# Side-chain swaps in a minibinder against endoribonuclease YbeY

The surface covered by the binder has two parts: the end of a helix with its adjoining loop, and a stretch of β-sheet where hydrophobic side chains lie among serines and acidic residues. It belongs to endoribonuclease YbeY from the Parcubacteria group, and the binder was a helical miniprotein of 93 residues.

Target sequence: MDAAAKRLRISYKKIKDEVLGKEYDLSLAFLSASEMRDVTIRTKNKDKVSNVLSFPLSKTSGEILICRKAAAPFSVGYLFIHGLFHLKGFKHGVRMETQERRILKQFKLRMHEQNSHRN

Starting binder sequence: PSLEEILEFLEGLKGKMNDEIVEAFREIIKALEKSSNALMAKVRELRKEGSEEALKKAAELNEIVSQEVLIILALGRLIKIYQKRKAKEEEQQ

Co-folded model of the target and the binder:
Amino acid sequence: MDAAAKRLRISYKKIKDEVLGKEYDLSLAFLSASEMRDVTIRTKNKDKVSNVLSFPLSKTSGEILICRKAAAPFSVGYLFIHGLFHLKGFKHGVRMETQERRILKQFKLRMHEQNSHRN
Amino acid sequence: PSLEEILEFLEGLKGKMNDEIVEAFREIIKALEKSSNALMAKVRELRKEGSEEALKKAAELNEIVSQEVLIILALGRLIKIYQKRKAKEEEQQ
């Protein structure tokens, strides 16, 4: 297990500022599986537990919802970055993936949870 | 008005929030939650029925529910911002 990677603290504010700018008002909330299932049904018309959902609420504000229980194999840090680029208006594709990789590298984060005790 | 117009209107209230507006927002959230729950019960019923006409109606109602959820989130965020700002001002007094 890479203990140094576990000691790295994610500064969500710094990451948000880099992607969306300092003036963007971001709300982040963590939901249970049942709460996330309910939101996914209501907003996406899909009966599933999403790992991350993003909601632009104005041109300068939005909310990211994450369900930790649905995150695997992705890290929470990656899901947060993924949500930021959706708020920025990106669609899934190579352009978004390139930007996600840039931010992951810049903040020394991994896309996938490094969890050797679960192997 | 469109969902976008509603959301932009709410954003324009950010600097004008006060205790009276917070209480109004809480009442609106309660009404929207009640509406969303009732519509979702109907959506579930229509999906269980499963005819082409029922599924079309379920999608229409679900779109309304989706818009209500976004409005609830927007209202809740404005309340949270106001309460945080108010708490900071009280600490400095």

At the outset, the binder's second helix and the early part of its third lay against target Ile41, Arg42, Thr43 and Asn45. The third helix continued across target Phe55, Leu57, Ser27 and Asp25 on the sheet, while the first ran beside target residues 57 to 61. Binding was never measured, and all structures and outcomes here are computed predictions. Each variant was made from, and compared with, the best design so far, termed the incumbent.

## p.Asn37Gln

Judging by the prediction, p.Asn37Gln probably left the binder holding the target less tightly. Asn37, in the binder's second helix, had hydrogen-bonded to target Arg42, whereas the longer glutamine hardly met it. Binder Glu33 gained a salt bridge to that arginine, but binder Met40 stopped packing against it. The amide seemed to need the shorter reach of asparagine, which was retained.

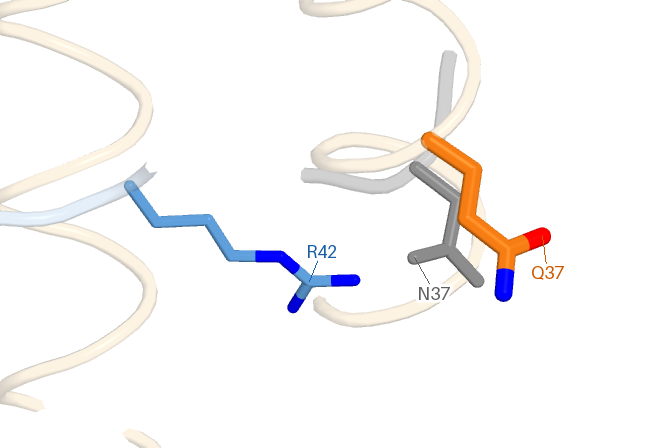
The p.Asn37Gln swap beside target Arg42, with the old side chain in gray, the new one in orange and the target in blue. Each close-up shows one of several predicted models, with close polar atoms joined by dashes; a bond that most other predictions lack is treated as absent in the text.

## p.Leu70Gly

Relative to the incumbent, p.Leu70Gly was predicted to be highly detrimental to binding. Leu70, in the binder's third helix, had rested against target Phe55, and without it the binder could not be placed reliably. Glycine offers nothing to cover an aromatic ring and also tends to destabilize helices, so either effect may have contributed. The swap was discarded.

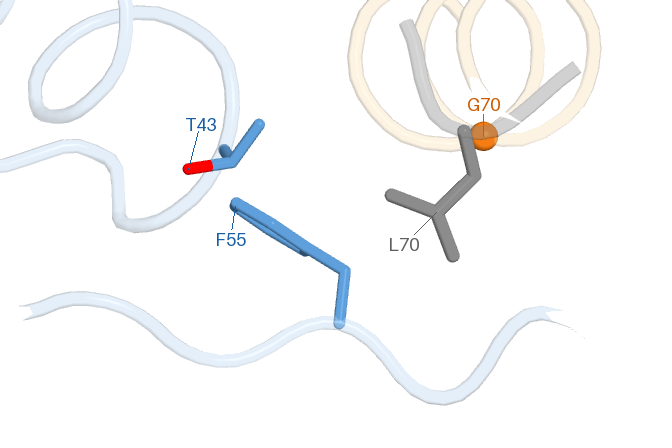
The p.Leu70Gly variant laid onto the incumbent's pose, with target Thr43 and Phe55.

## p.Glu8Asp, p.Arg47Ile and p.Arg77Lys

The computed reading of p.Glu8Asp, p.Arg47Ile and p.Arg77Lys together was a probable large loss in affinity. In the incumbent, binder Glu8 had hydrogen-bonded to the backbone of target Lys59, and binder Arg47 to target Asn45. Binder Arg77 had formed a salt bridge with target Asp25 while lying against Ser27 and Leu57. The variant gave no dependable binding arrangement and was dropped. With contacts altered on all three helices, no single swap could be blamed.

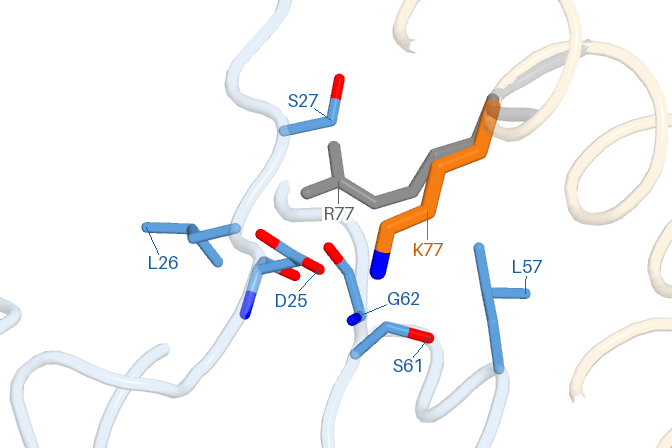
The p.Arg77Lys swap laid onto the incumbent's pose, near target Asp25, Ser27 and Leu57.

## p.Ser36Tyr

With p.Ser36Tyr, the binder was expected to bind far less tightly. Ser36, in the binder's second helix, had hydrogen-bonded to target Arg42 through both its backbone and its hydroxyl. The tyrosine variant had no well-defined position on the target, plausibly because a bulky ring could not fit so close to the arginine. The starting design remained the incumbent.

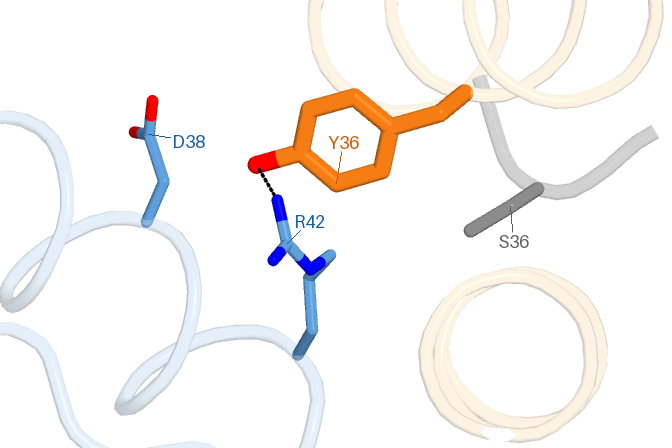
The p.Ser36Tyr swap with target Asp38 and Arg42.

## p.Ala74Met

As modelled, p.Ala74Met probably left the binder gripping the target more tightly. Ala74, in the binder's third helix, had only grazed target Leu57, whereas methionine packed against it. A longer, flexible hydrophobic side chain presumably filled space that alanine had left open over the sheet. Elsewhere, binder Arg44 no longer sat close to the like charge of target Arg42. This variant became the incumbent.

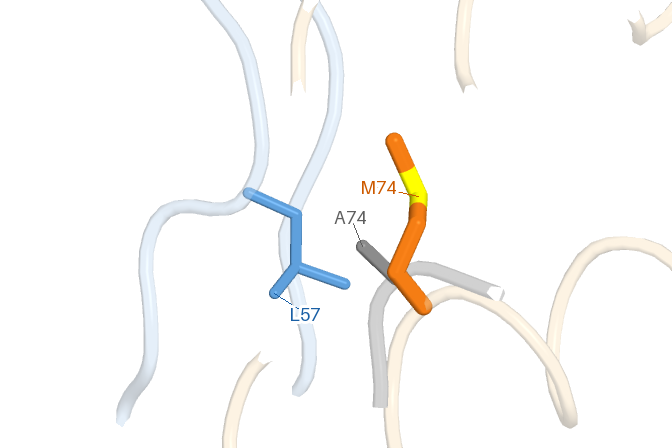
The p.Ala74Met swap with target Leu57.

## p.Lys34Ala

Against the new incumbent, p.Lys34Ala was predicted to be roughly neutral for binding. Position 34 lies in the binder's second helix, but neither lysine nor alanine made a lasting contact with the target, which probably explains the indifference. The swap was not carried forward.

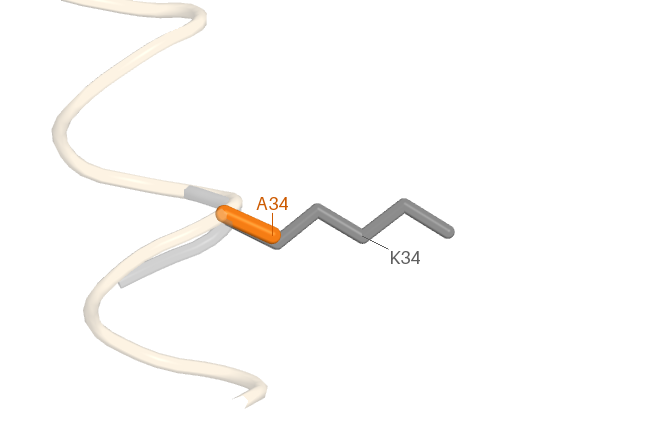
The p.Lys34Ala swap, with no target residue near enough to be drawn.

## p.Leu70Arg

For p.Leu70Arg, the prediction suggested no real difference in affinity. Binder Leu70 had covered target Phe55, while arginine instead lay against target Pro56 and hydrogen-bonded to its backbone. Binder Ser36 also lost its side-chain hydrogen bond to target Arg42. Set beside the glycine result, this implied that position 70 needed a side chain long enough to reach the target, though not necessarily a wholly hydrophobic one. Leucine was kept.

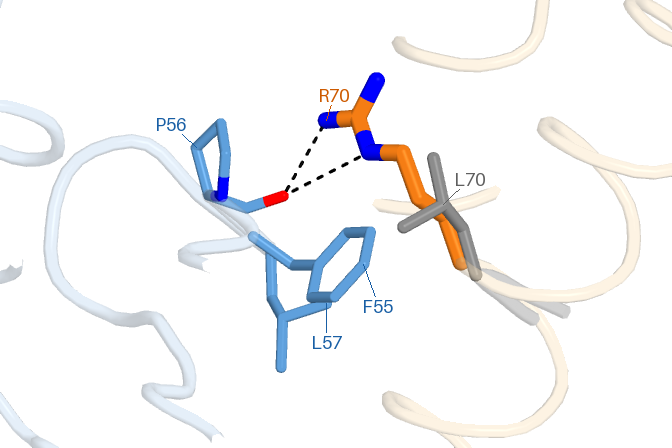
The p.Leu70Arg swap with target Phe55, Pro56 and Leu57.

## p.Met40Leu

With p.Met40Leu, much weaker binding was expected. Met40, in the binder's second helix, had leaned on target Arg42, and leucine touched both that residue and target Ile41. Binder Asn62 gained packing against target Asn45, but binder Ser36 lost its backbone hydrogen bond to the arginine. The branched leucine may have disturbed the local fit, although these contacts did not explain so large a drop. Methionine stayed.

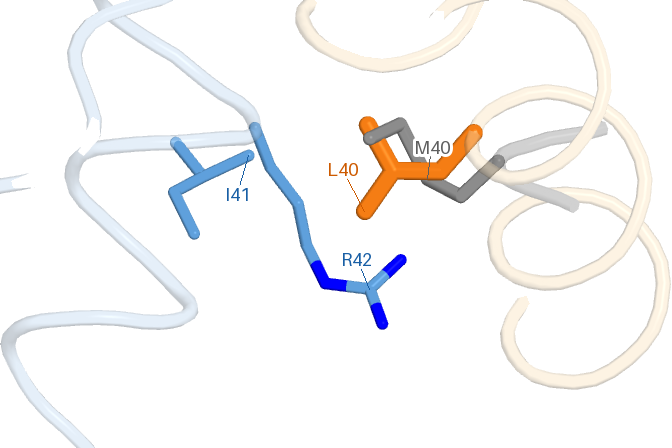
The p.Met40Leu swap with target Ile41 and Arg42.

## p.Leu7Val, p.Glu8Asp and p.Leu70Val

Together, p.Leu7Val, p.Glu8Asp and p.Leu70Val probably left the binder far more weakly bound, according to the prediction. Binder Leu7 and Leu70 had packed against target Leu57 and Phe55 respectively, while binder Glu8 only brushed target Ser58 and Lys59 in this incumbent. The variant could not be positioned with confidence and was set aside. Shorter side chains and valine's poorer fit to helices offered plausible causes, but the individual effects could not be separated.

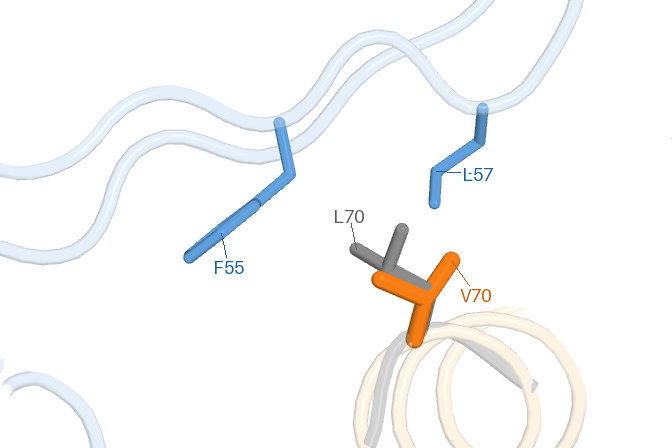
The p.Leu70Val swap laid onto the incumbent's pose, with target Phe55 and Leu57.

## p.Arg77His

Relative to the incumbent, p.Arg77His was predicted to be highly beneficial for binding. Arg77, in the binder's third helix, had paired with target Asp25 and touched Ser27. Histidine gave up the salt bridge but settled against target Asp25, Leu26, Ser27, Leu57 and Ser61, hydrogen-bonding to both serines.

Contacts from the first helix changed as well. Binder Glu11 gained hydrogen bonds to target Ser58 and Thr60, and binder Lys14 gained one to target Ser61, while binder Leu7 lost its packing against target Leu57. A compact ring apparently suited this part of the sheet better than a long, charged chain. The variant, carrying Met74 and His77, became the incumbent.

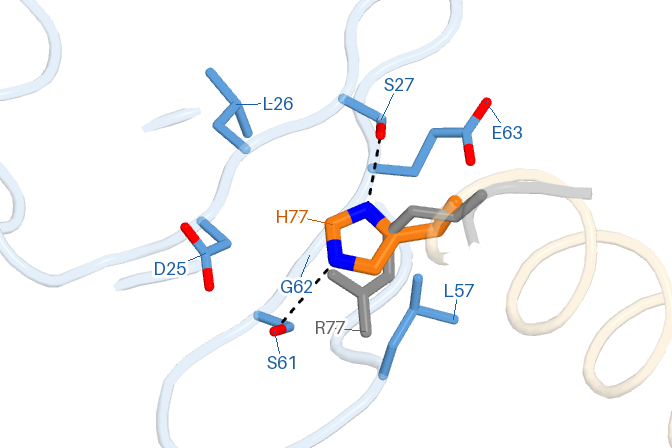
The p.Arg77His swap among target residues including Asp25, Ser27, Leu57 and Ser61.

## p.Glu11Leu, p.Lys14Arg and p.His77Thr

The modelled verdict on p.Glu11Leu, p.Lys14Arg and p.His77Thr was a probable steep fall in affinity. Leucine at binder position 11 could not make glutamate's hydrogen bonds to target Ser58, Thr60 and Ser61, although binder Arg14 preserved the salt bridge to target Asp25. Binder Thr77 exchanged histidine's broad contacts for a hydrogen bond to target Glu63, and binder Lys80 gained one to target Ser27. The losses at positions 11 and 77 could each have mattered, and none of the swaps was kept.

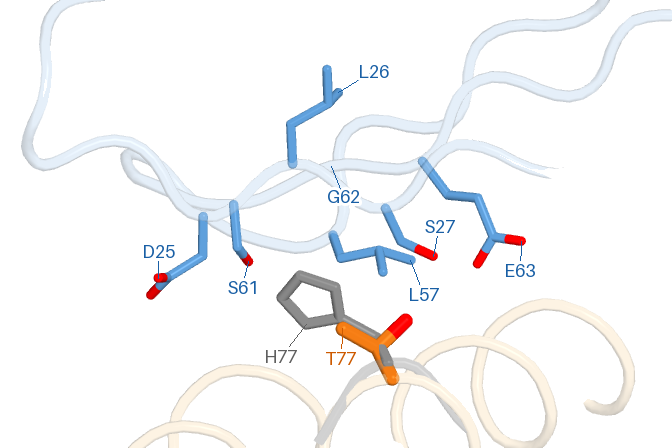
The p.His77Thr swap near target Asp25, Ser27, Leu57 and Glu63.

## p.Leu7Val, p.Val69Ala and p.Met74Phe

With p.Leu7Val, p.Val69Ala and p.Met74Phe, the binder was expected to bind less tightly. Binder Val69 had spanned target Arg42 and Thr43, but alanine reached only the arginine. Binder Phe74 kept the contact with target Leu57 and, like binder Val7, also met target Ser58.

Nearby, binder Glu11 lost its packing against target Ser58 and its hydrogen bond to Ser61, perhaps through crowding, and binder Met40 came away from target Arg42. New hydrogen bonds from binder Lys14 to target Thr60 and from binder Ser66 to the backbone of target Arg42 apparently did not compensate. The cost could not be assigned to one swap, and the incumbent stood.

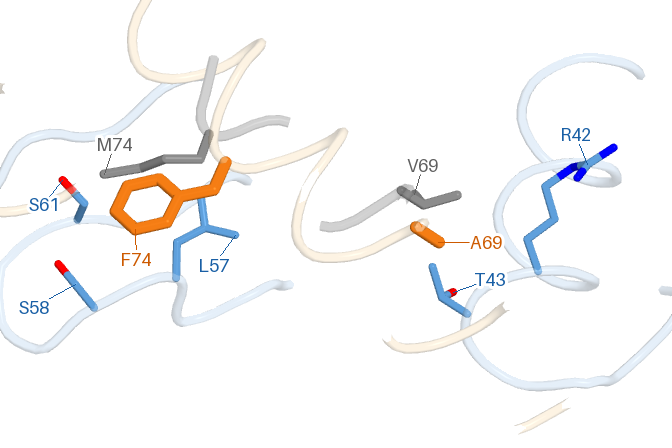
The p.Val69Ala and p.Met74Phe swaps with target Arg42, Thr43, Leu57 and Ser58.

## p.Met40Arg

In the prediction, p.Met40Arg probably left the binder attached far less tightly. The new arginine still packed against target Arg42, as methionine had, and added a salt bridge to target Asp38. However, it brought a positive charge beside that of Arg42, and binder Asn62 lost its hydrogen bond to the same residue's backbone. Repulsion may have outweighed the new pairing, although the earlier result with uncharged leucine suggested that shape mattered too. The swap was rejected.

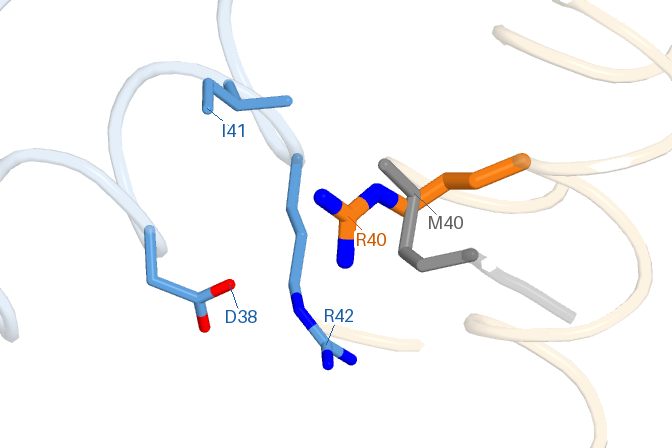
The p.Met40Arg swap with target Asp38, Ile41 and Arg42.

## p.Ser36Glu, p.His77Gln and p.Ile81His

Compared with the incumbent, the combination of p.Ser36Glu, p.His77Gln and p.Ile81His was predicted to be detrimental to binding. Binder Glu36 replaced serine's hydrogen bond to target Arg42 with packing and a salt bridge. Binder Gln77 retained contacts with target Ser27 and Leu57 and bonded to the backbone of Gly62, but no longer covered Asp25, Leu26 or Ser61. Binder His81 scarcely reached target Asp25, against which isoleucine had packed.

The links from binder Lys14 to target Ser61 and from binder Lys80 to target Glu63 also disappeared. Thinner coverage of the sheet was one possible cause, though no swap was isolated, and all were discarded.

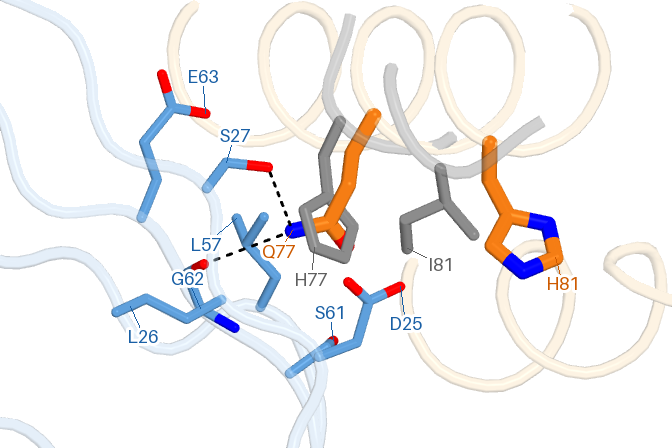
The p.His77Gln and p.Ile81His swaps near target Asp25, Ser27, Leu57 and Gly62.

## p.Lys34Ala in the His77 background

The computed reading of p.Lys34Ala, now made alongside binder His77, was probably no real change in affinity. Once more, neither side chain engaged the target steadily, consistent with a position outside the interface. Lysine remained in the incumbent.

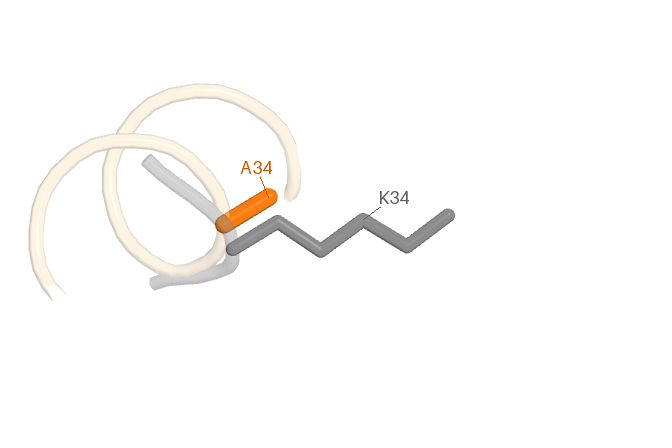
The p.Lys34Ala swap, with no target residue within drawing distance.

## p.Lys80Tyr

With p.Lys80Tyr, the binder was expected to bind about as tightly as before. Lys80, in the binder's third helix, had formed a salt bridge with target Glu63, whereas tyrosine lay against target Ser27. Binder Arg85 gained a salt bridge to target Asp25, and binder His77 lost its hydrogen bond to target Ser61. Gains and losses seemed to cancel, and the swap was not adopted.

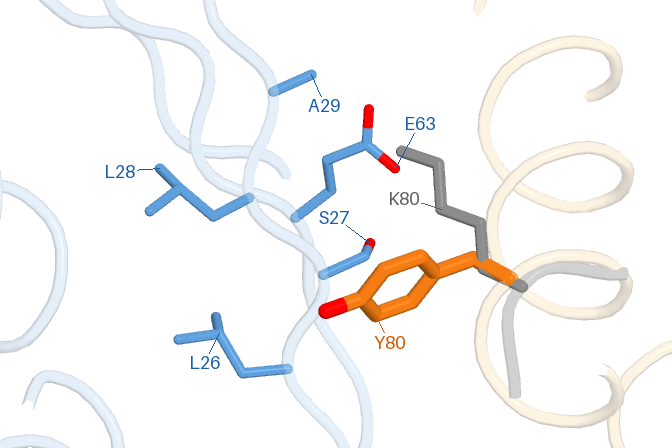
The p.Lys80Tyr swap near target Ser27, Leu28 and Glu63.

## p.Ala59Asp, p.Gln67His and p.His77Leu

As modelled, p.Ala59Asp, p.Gln67His and p.His77Leu probably left the binder more tightly bound. All three lay in the binder's third helix. Asp59 hydrogen-bonded to target Asn45, where alanine had made no lasting contact, while binder position 67 stayed clear of the target before and after. Binder Leu77 packed against target Asp25, Leu57 and Ser61 without histidine's hydrogen bonds.

Elsewhere, binder Asn62 gained a hydrogen bond to the backbone of target Ile41, and binder Ser66 and Leu73 gained packing against target Thr43 and Leu57 respectively. Binder Glu11 and Lys14 lost their bonds to target Ser61, and binder Lys80 its salt bridge to target Glu63. The result suggested that snug packing at position 77 could serve without hydrogen bonds, but no one swap could take the credit. All three were kept.

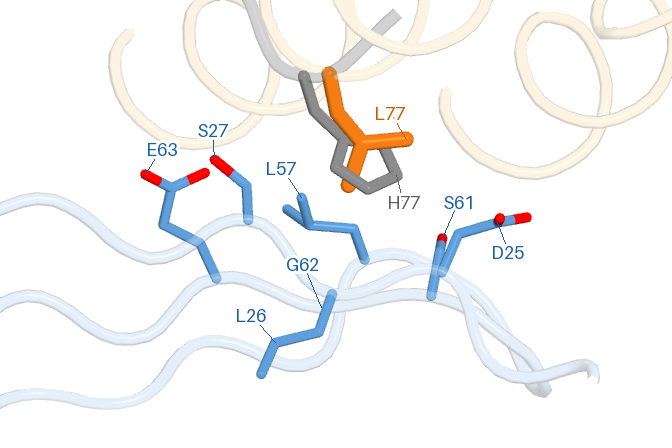
The p.His77Leu swap near target Asp25, Ser27, Leu57 and Ser61.

## The design carrying p.Ala59Asp, p.Gln67His, p.Ala74Met and p.Arg77Leu

This last variant was the best overall. It was predicted to bind far more tightly than the starting design, and its interface was modelled with confidence.

Its sequence: PSLEEILEFLEGLKGKMNDEIVEAFREIIKALEKSSNALMAKVRELRKEGSEEALKKADELNEIVSHEVLIILMLGLLIKIYQKRKAKEEEQQ

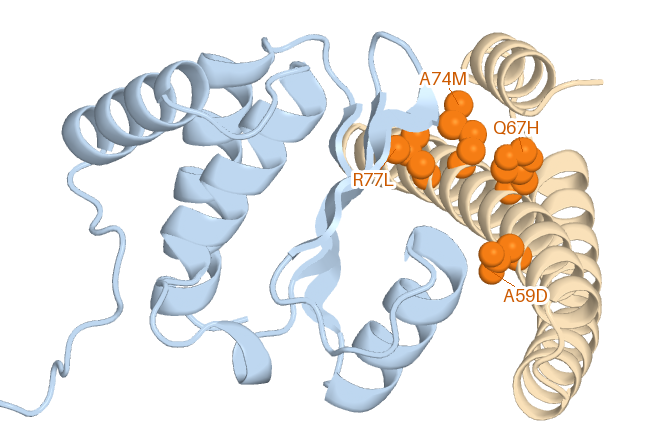
The whole final complex, with the target in pale blue, the binder in pale orange and the side chains that differ from the start as orange spheres.

## What YbeY wanted from a binder

Around target Arg42, the predictions favored a close-fitting collar of binder residues: the small hydrogen-bonding Ser36 and Asn37, the flexible, uncharged Met40, and the hydrophobic Val65 and Val69. Polar binder side chains completed this patch, with Asn62 bonding to the backbone of the target helix, and Arg47 and Asp59 to target Asn45.

Over the sheet, they favored side chains long enough to cover target Phe55 and Leu57, supplied by binder Leu70, Leu73 and Met74, although arginine was tolerated at position 70. Binder position 77 did best with a compact but space-filling residue, either histidine or, in combination with other swaps, leucine. At the margin, the preferred designs kept binder Glu11 hydrogen-bonded to target Ser58 and Thr60, and binder Lys14 and Ile81 against target Asp25. Binder positions 34 and 80 accepted the swaps tried.

The predictions argued against tyrosine at binder position 36, glutamine at 37, leucine or arginine at 40, and glycine at 70. Nor did they reward a salt bridge for its own sake, since several variants gained one without improving. They appeared instead to favor leaving the fit around target Arg42 undisturbed while filling the space over target Leu57.